# Side-chain changes in a nanobody against glutaredoxin

Target, glutaredoxin from Mesangiospermae: MSLAKAKEIVSGNPVAVFSKTYCPFCVSVKDLLSKLGATFKAVELDSEKDGSEIQAALAEWTGQRTVPNVFIGRKHIGGCDATTALHREGKLLPLLTEAGAIAKTSTA

Starting nanobody, numbered sequentially along the chain: QVQLVESGGALVQPGGSLRLSCAASGFTGSEAFSRWYRQAPGKEREWVAGIILFSGTPQYEDSVKGRFTISRDDARNTVYLQMNSLKPEDTAVYYCAKLVFTEDFDEKEYWGQGTQVTVSS

Modelled complex:
């Protein structure tokens, strides 16, 4: 039930960020994605009625219990550290582009 | 060693004001939020107000909105609850809670011992 909801969100969006509104690492990741021009779906688990159940399902599915929990192109990327490391290595923007998360002027 | 110490609870007349303090020390990791809860005799503990620490965004339970103000002083690692227009139904033990992210990005919640607020004629 909650796992199916998490998988649906991941499948339906080029980038999915499972987040909490009070988490500064979540804000940092969302800010980075925005600065790169990426379109992403943020799910604020602390605002969702079933947020704790979704977070538990993500932990079982991916092995990661923490937020932010980031998916790009249906691939599990990880948290703030993993996403930031990809950016520092010059790999984040190519992944976002491959996933179709970077809006073009004529298609956005 | 992490410590949360509440202070400022007192006996006050209806319509009066108090300022509660929640001094934090010894924490490691990133602070997420601080919250005030209260528990009246024979009642369940209830959330009163909160502040998201990185943004300073305040949140209030409806019955205290407009009367209570939460704020912080980063230099003193202290969160305040300014309580105005106090009513007898505000009588309770007030608890401070703080949630932090550990080095492994886990969430950990800490509680103070509570401070008594009594609003009585």
């Amino acid at each position: 039930m909650s796992l199916a909801k998490a998988k649906e969100i991941v499948s339906g969006n080029p980038v999915a960020v499972f987040s909490k509104t009070y988490c500064p690492f979540c804000v940092s990741v969302k800010d980075l994605l925005s600065k790169l021009g990426a379109t992403f779906k943020a799910v604020e688990l602390d605002s969702e009625k079933d947020g704790s159940e979704i977070q538990a399902a993500l932990a079982e599915w991916t092995g990661q219990r923490t937020v932010p929990n980031v998916f790009i192109g249906r691939k599990h990327i990880g948290g703030c550290d993993a996403t930031t490391a990809l950016h520092r290595e010059g790999k984040l923007l190519p992944l976002l582009t491959e996933a179709g998360a970077i809006a073009k002027t004529s298609t956005a | 060693q992490v410590q949360l110490v509440e202070s400022g609870g007192a006996l006050v007349q209806p319509g009066g004001s108090l300022r509660l303090s929640c001094a934090a020390s010894g924490f490691t990791g990133s602070e997420a939020f601080s919250r005030w809860y209260r528990q009246a005799p024979g009642k369940e503990r209830e959330w009163v107000a909160g502040i998201i620490l990185f943004s300073g965004t305040p949140q209030y339970e409806d019955s205290v909105k407009g009367r209570f103000t939460i704020s912080r002083d980063d230099a003193r690692n202290t969160v305040y609850l300014q309580m105005n227009s106090l009513k007898p139904e505000d009588t309770a033990v007030y608890y401070c809670a703080k949630l932090v992210f550990t080095e492994d990005f886990d969430e950990k919640e800490y509680w103070g011992q509570g401070t008594q607020v009594t609003v009585s004629s």

Nothing here is measured: all structures and effects on binding are a model's predictions.

## Trial 1: S to Y at position 30 and F to Y at position 105

The starting nanobody is the first template. Its S30, in CDR1, touches target F25, while its F105, in CDR3, rests against target F25, T66 and D81. Together the changes are predicted to stabilize the complex greatly, and the variant becomes the template.

Both tyrosines keep these contacts, and Y105 adds a hydrogen bond to D81. That bond and the larger surface at position 30 may both help, but this trial cannot separate them.

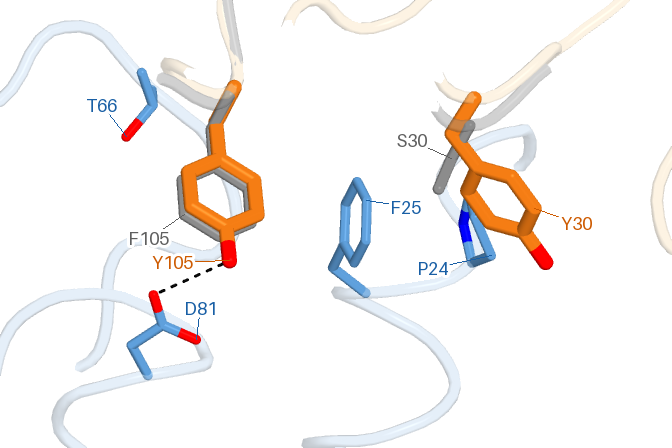
S to Y at position 30 and F to Y at position 105, with old side chains gray, new ones orange, and target P24, F25, T66 and D81 blue. Each close-up shows one of several predicted models, with close polar atoms joined by dashes; only those that persist from model to model count as bonds in the text.

## Trial 2: D to Q at position 106

Binder D106, in CDR3, forms a salt bridge with target R65. Predicted binding is essentially unchanged with glutamine, so the template keeps D106. The neutral amide loses the bridge and only grazes target T66, suggesting that this charge pair adds little overall.

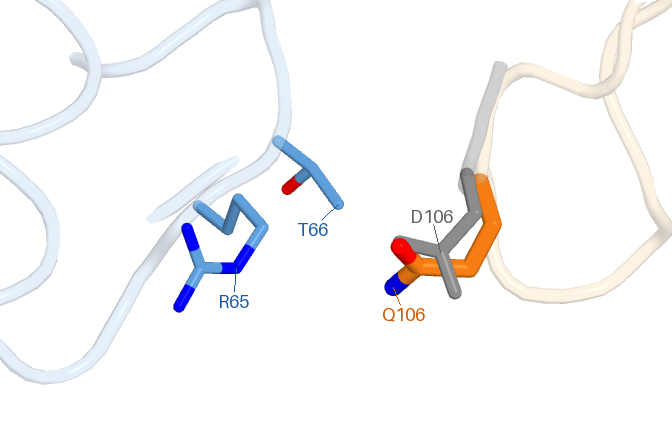
D to Q at position 106, beside target R65 and T66.

## Trial 3: A to F at position 32 and E to V at position 107

Binder A32, in CDR1, touches target Y22. In CDR3, E107 lies against target K20 and Y22, forming a salt bridge with the first and a hydrogen bond with the second. The variant ranks far worse and is dropped.

It cannot be placed reliably on the target. Valine cannot make glutamate's polar bonds, and phenylalanine may crowd Y22, so either change could be responsible.

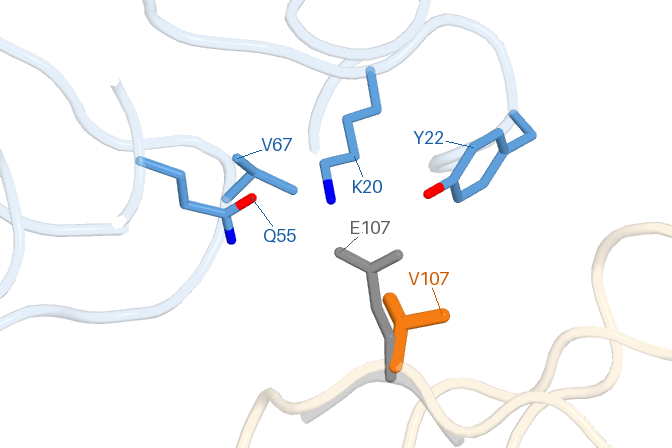
E to V at position 107, overlaid on the template's pose, with target K20, Y22, Q55 and V67.

## Trial 4: D to S at position 106

A small polar residue replaces binder D106, the salt-bridge partner of target R65. The change is predicted to be tolerated without clear gain, and the template stands. Like glutamine, serine merely brushes target T66. The bridge may barely repay the cost of pulling two charges away from water.

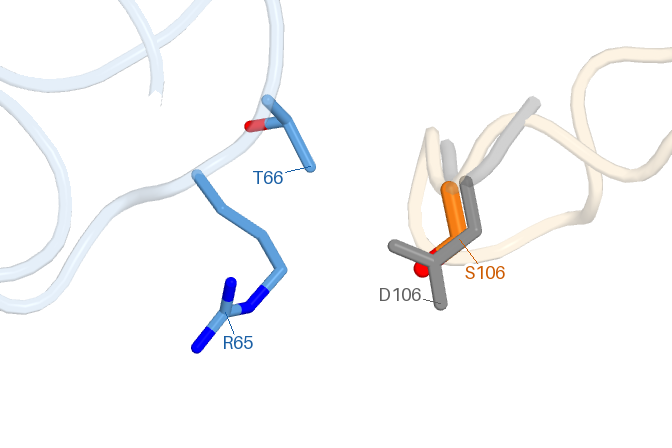
D to S at position 106, near target R65 and T66.

## Trial 5: R to L at position 35

Binder R35, in CDR1, makes only glancing contact with target Y22. Leucine is predicted to be severely damaging and is not kept. No dependable binding geometry emerges. The direct contacts do not explain so large an effect, though arginine may support neighboring binder loops.

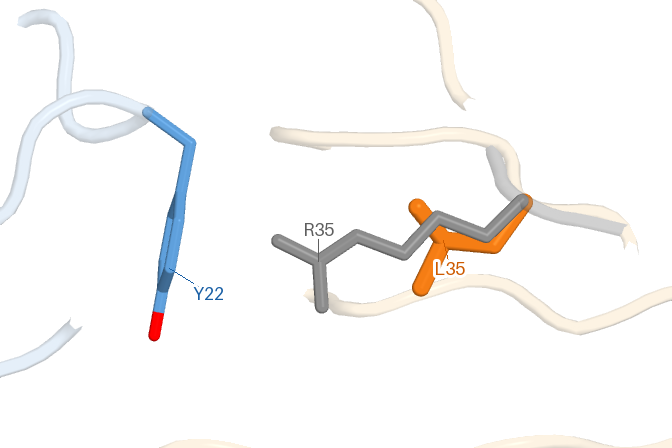
R to L at position 35, superimposed on the template's pose, with target Y22.

## Trial 6: F to M at position 54

In CDR2, binder F54 lies against target Y22, P24 and V27. Predicted affinity decreases with methionine, so F54 stays. M54 reaches the same residues and also target C23. Touching more residues need not mean fitting better: a rigid, flat ring probably suits this nonpolar patch more than a flexible chain does.

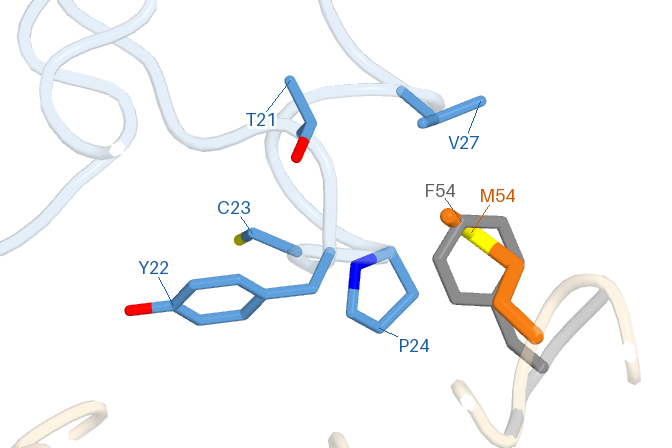
F to M at position 54, with target T21, Y22, C23, P24 and V27.

## Trial 7: A to I at position 32 and F to Y at position 54

Binder A32 and F54 both touch target Y22, and F54 also meets target P24 and V27. The pair is predicted to destabilize the complex greatly and is discarded.

The variant's placement is uncertain. Branched isoleucine may not fit where alanine does, or the added hydroxyl may be buried without a partner.

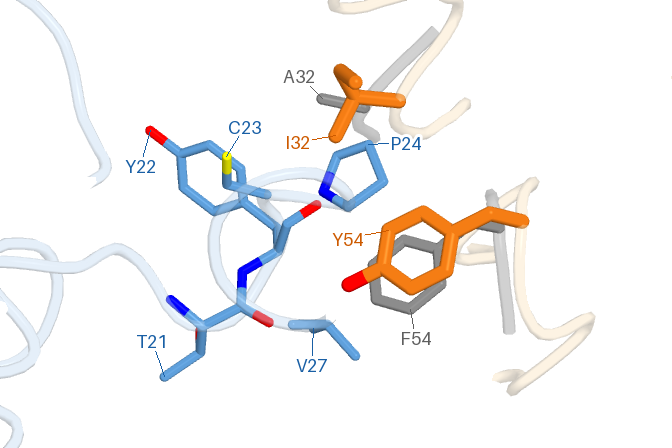
A to I at position 32 and F to Y at position 54, around target Y22, P24 and V27.

## Trial 8: F to M at position 33 and E to Q at position 107

Binder F33, in CDR1, rests on target Y22, while binder E107 bonds with target K20 and Y22. Predicted binding is reduced, and neither change is kept.

Both new residues still touch Y22, and Q107 hydrogen-bonds to K20 and Y22. However, the salt bridge is gone, as is the contact between binder A32 and Y22. The missing charge, the missing ring or both could account for the decline.

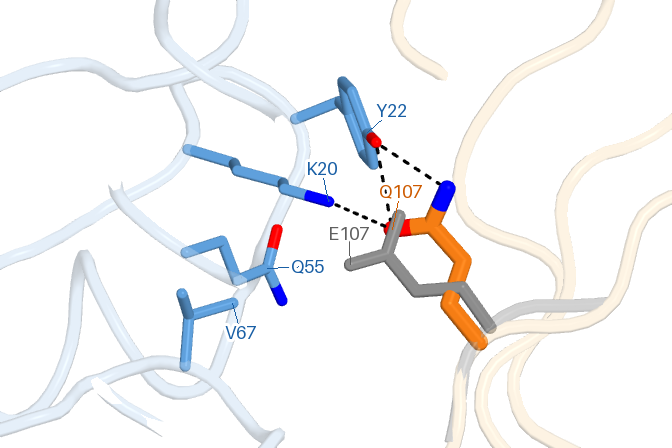
E to Q at position 107, with target K20, Y22, Q55 and V67.

## Trial 9: I to F at position 52 and D to E at position 106

Binder I52, in CDR2, touches target Y22, and binder D106 pairs with target R65. This combination ranks far worse, leaving the template as it is.

No trustworthy arrangement is found. Since position 106 tolerates two other residues, crowding by F52 is the likelier cause, although neither change is tested alone.

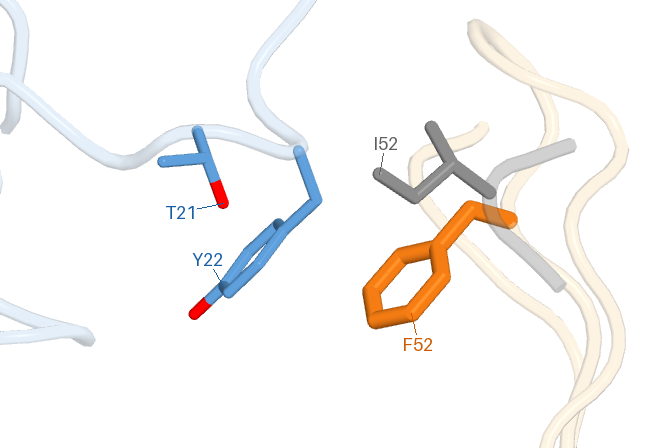
I to F at position 52, beside target T21 and Y22.

## Trial 10: Y to I at position 30

Binder Y30, carried forward from trial 1, leans on target F25. Isoleucine leaves predicted binding about unchanged, and the template retains tyrosine. I30 also contacts F25, which suggests that nonpolar bulk serves here with or without a ring.

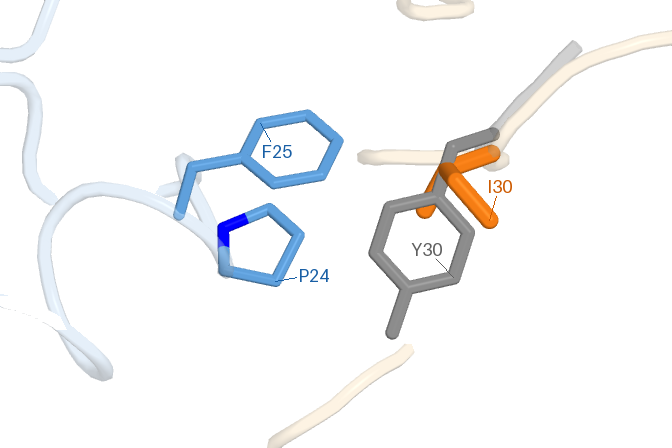
Y to I at position 30, next to target P24 and F25.

## Trial 11: P to T at position 58

Binder P58, in CDR2, has no persistent contact with the target. Threonine is predicted to be advantageous and joins the template.

T58 makes no lasting contact either, and binder A32 stops touching target Y22, so the contacts do not explain the gain. Releasing proline's backbone constraint might let CDR2 settle more favorably.

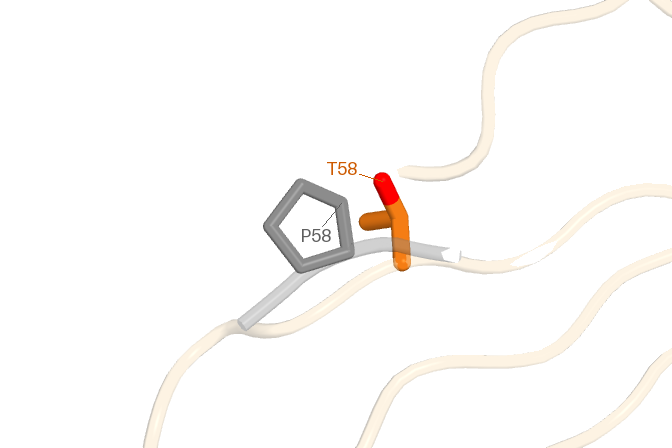
P to T at position 58, with no target residue near enough to show.

## Trial 12: Y to I at position 105

Binder Y105 sits against target F25, T66 and D81 and hydrogen-bonds to D81. Predicted affinity decreases sharply with isoleucine, so tyrosine stays. The model finds no convincing placement. A shorter, branched side chain cannot supply the hydrogen bond and probably cannot span this patch.

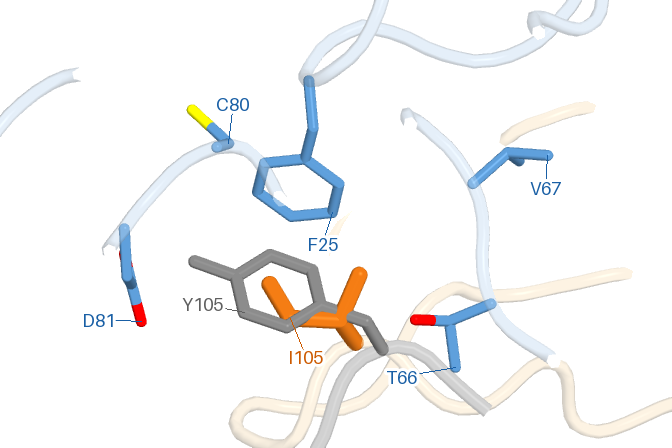
Y to I at position 105, with target F25, T66, V67, C80 and D81.

## Trial 13: I to S at position 52 and F to I at position 54

Binder I52 and F54 share target Y22, with F54 extending to target P24 and V27. The changes are predicted to be highly damaging and are rejected.

The new contacts cannot be assigned with confidence. Both side chains shrink, plausibly stripping CDR2 of nonpolar surface, but their separate effects are unknown.

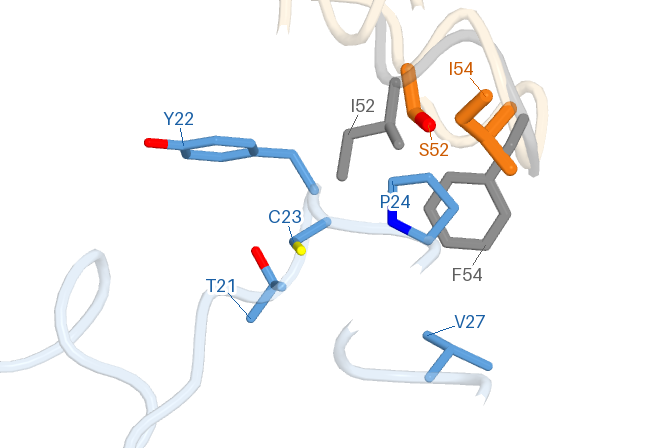
I to S at position 52 and F to I at position 54, overlaid on the template's pose, with target Y22, P24 and V27.

## Trial 14: Y to S at position 105

This change keeps a hydroxyl but removes the binder ring that meets target F25, T66 and D81. Predicted binding is greatly reduced, and Y105 is retained. The bound geometry is again unresolved. Together with trial 12, this suggests that the ring both covers the surface and holds the hydroxyl within reach of D81.

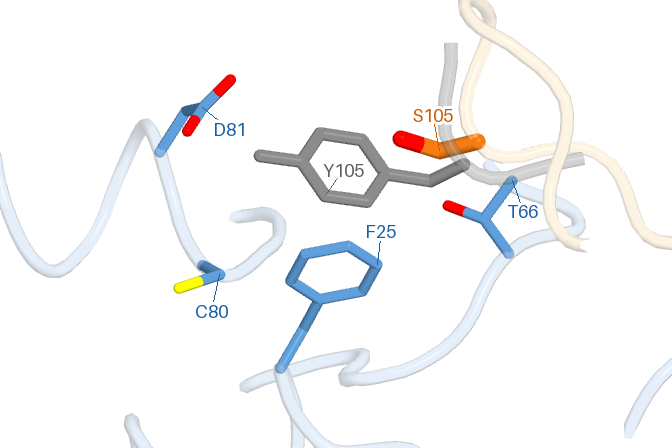
Y to S at position 105, with target F25, T66, C80 and D81.

## Trial 15: F to T at position 101

In CDR3, binder F101 covers target Y22, C23, P24 and F25, where a loop runs into a helix. Threonine is predicted to destabilize the complex strongly and is not adopted. No reliable pose results, perhaps because a small polar residue leaves this largely nonpolar stretch uncovered.

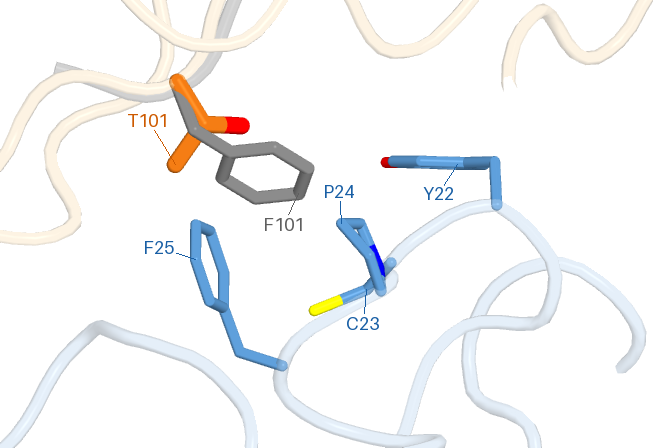
F to T at position 101, superimposed on the template's pose, with target Y22, C23, P24 and F25.

## Trial 16: F to L at position 54 and Y to V at position 105

Binder F54 contacts target Y22, P24 and V27, while binder Y105 contacts target F25, T66 and D81. The variant ranks far worse and is set aside.

Its position on the target is unclear. Earlier results at position 105 suggest that valine could suffice to explain this, so leucine's effect remains unknown.

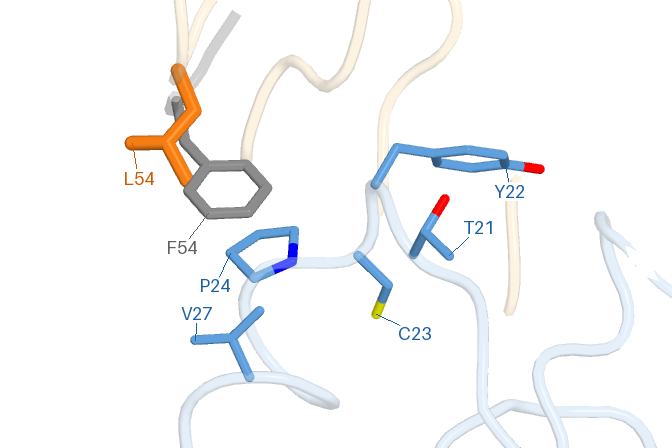
F to L at position 54, near target Y22, P24 and V27.

## Trial 17: F to Y at position 33

Binder F33 rests against target Y22, and the change adds a hydroxyl to its ring. Predicted affinity increases, and Y33 enters the template.

Y33 still touches Y22, with no new hydrogen bond to the target, so the contacts leave the gain unexplained. The hydroxyl may interact favorably with water or with the binder itself.

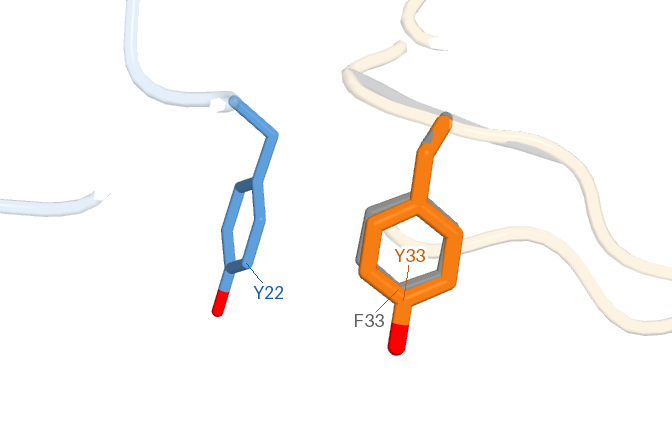
F to Y at position 33, beside target Y22.

## Trial 18: F to L at position 101

A nonpolar side chain without a ring replaces binder F101, which spans target Y22 through F25. Predicted binding is much reduced, so phenylalanine stays.

L101 keeps C23 and F25 but loses Y22 and P24. Since threonine also fares poorly, the ring's breadth appears to matter beyond hydrophobicity alone.

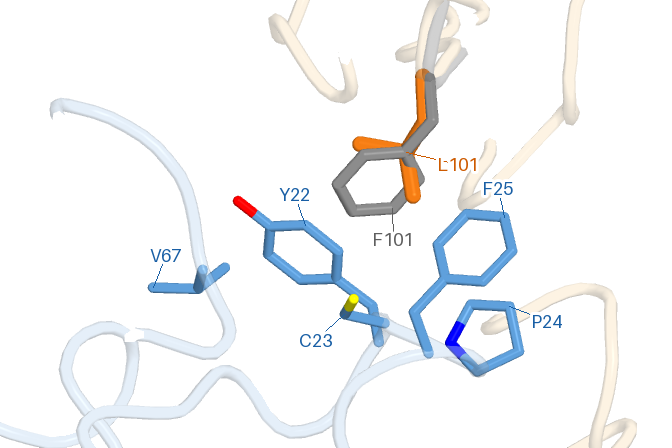
F to L at position 101, with target Y22, C23, P24, F25 and V67.

## The resulting design

The best design is the variant from trial 17, which ranks far better than the start and has a confidently predicted interface. It carries S to Y at position 30, F to Y at position 33, P to T at position 58 and F to Y at position 105.

Final sequence: QVQLVESGGALVQPGGSLRLSCAASGFTGYEAYSRWYRQAPGKEREWVAGIILFSGTTQYEDSVKGRFTISRDDARNTVYLQMNSLKPEDTAVYYCAKLVFTEDYDEKEYWGQGTQVTVSS

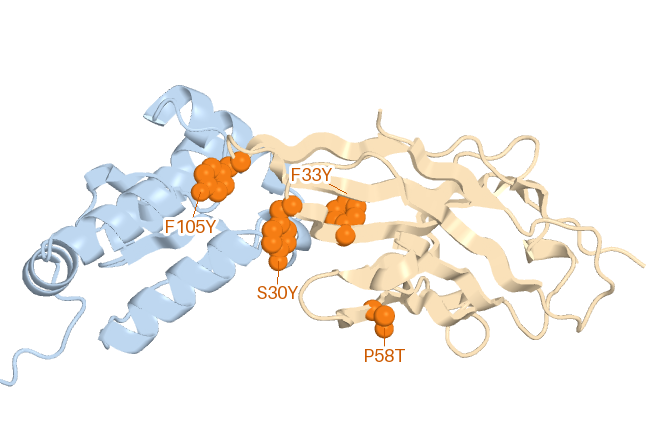
The whole final complex, with the target pale blue, the binder pale orange and the changed side chains as orange spheres.

## What this target wants from a binder

The predictions favor aromatic rings around target Y22 through F25. The clearest cases are binder F101 across that stretch, F54 against target Y22, P24 and V27, and Y105 linking target F25 and T66 with a hydrogen bond to D81. Position 30, which meets target P24 and F25 in the final model, accepts tyrosine or isoleucine.

Target Y22 is also surrounded by binder Y33, I52, L99 and E107, the last pairing with target K20. Tyrosine is favored over phenylalanine at position 33. Keeping a small A32, an aliphatic I52 and an acidic E107 looks prudent, though that evidence comes only from paired changes, and L99 is untested.

The predictions also favor binder R35 and T58 despite little or no target contact, whereas D106 can give up its salt bridge. They disfavor putting leucine at position 35 and, most consistently, trading the rings at positions 54, 101 and 105 for smaller or more flexible side chains.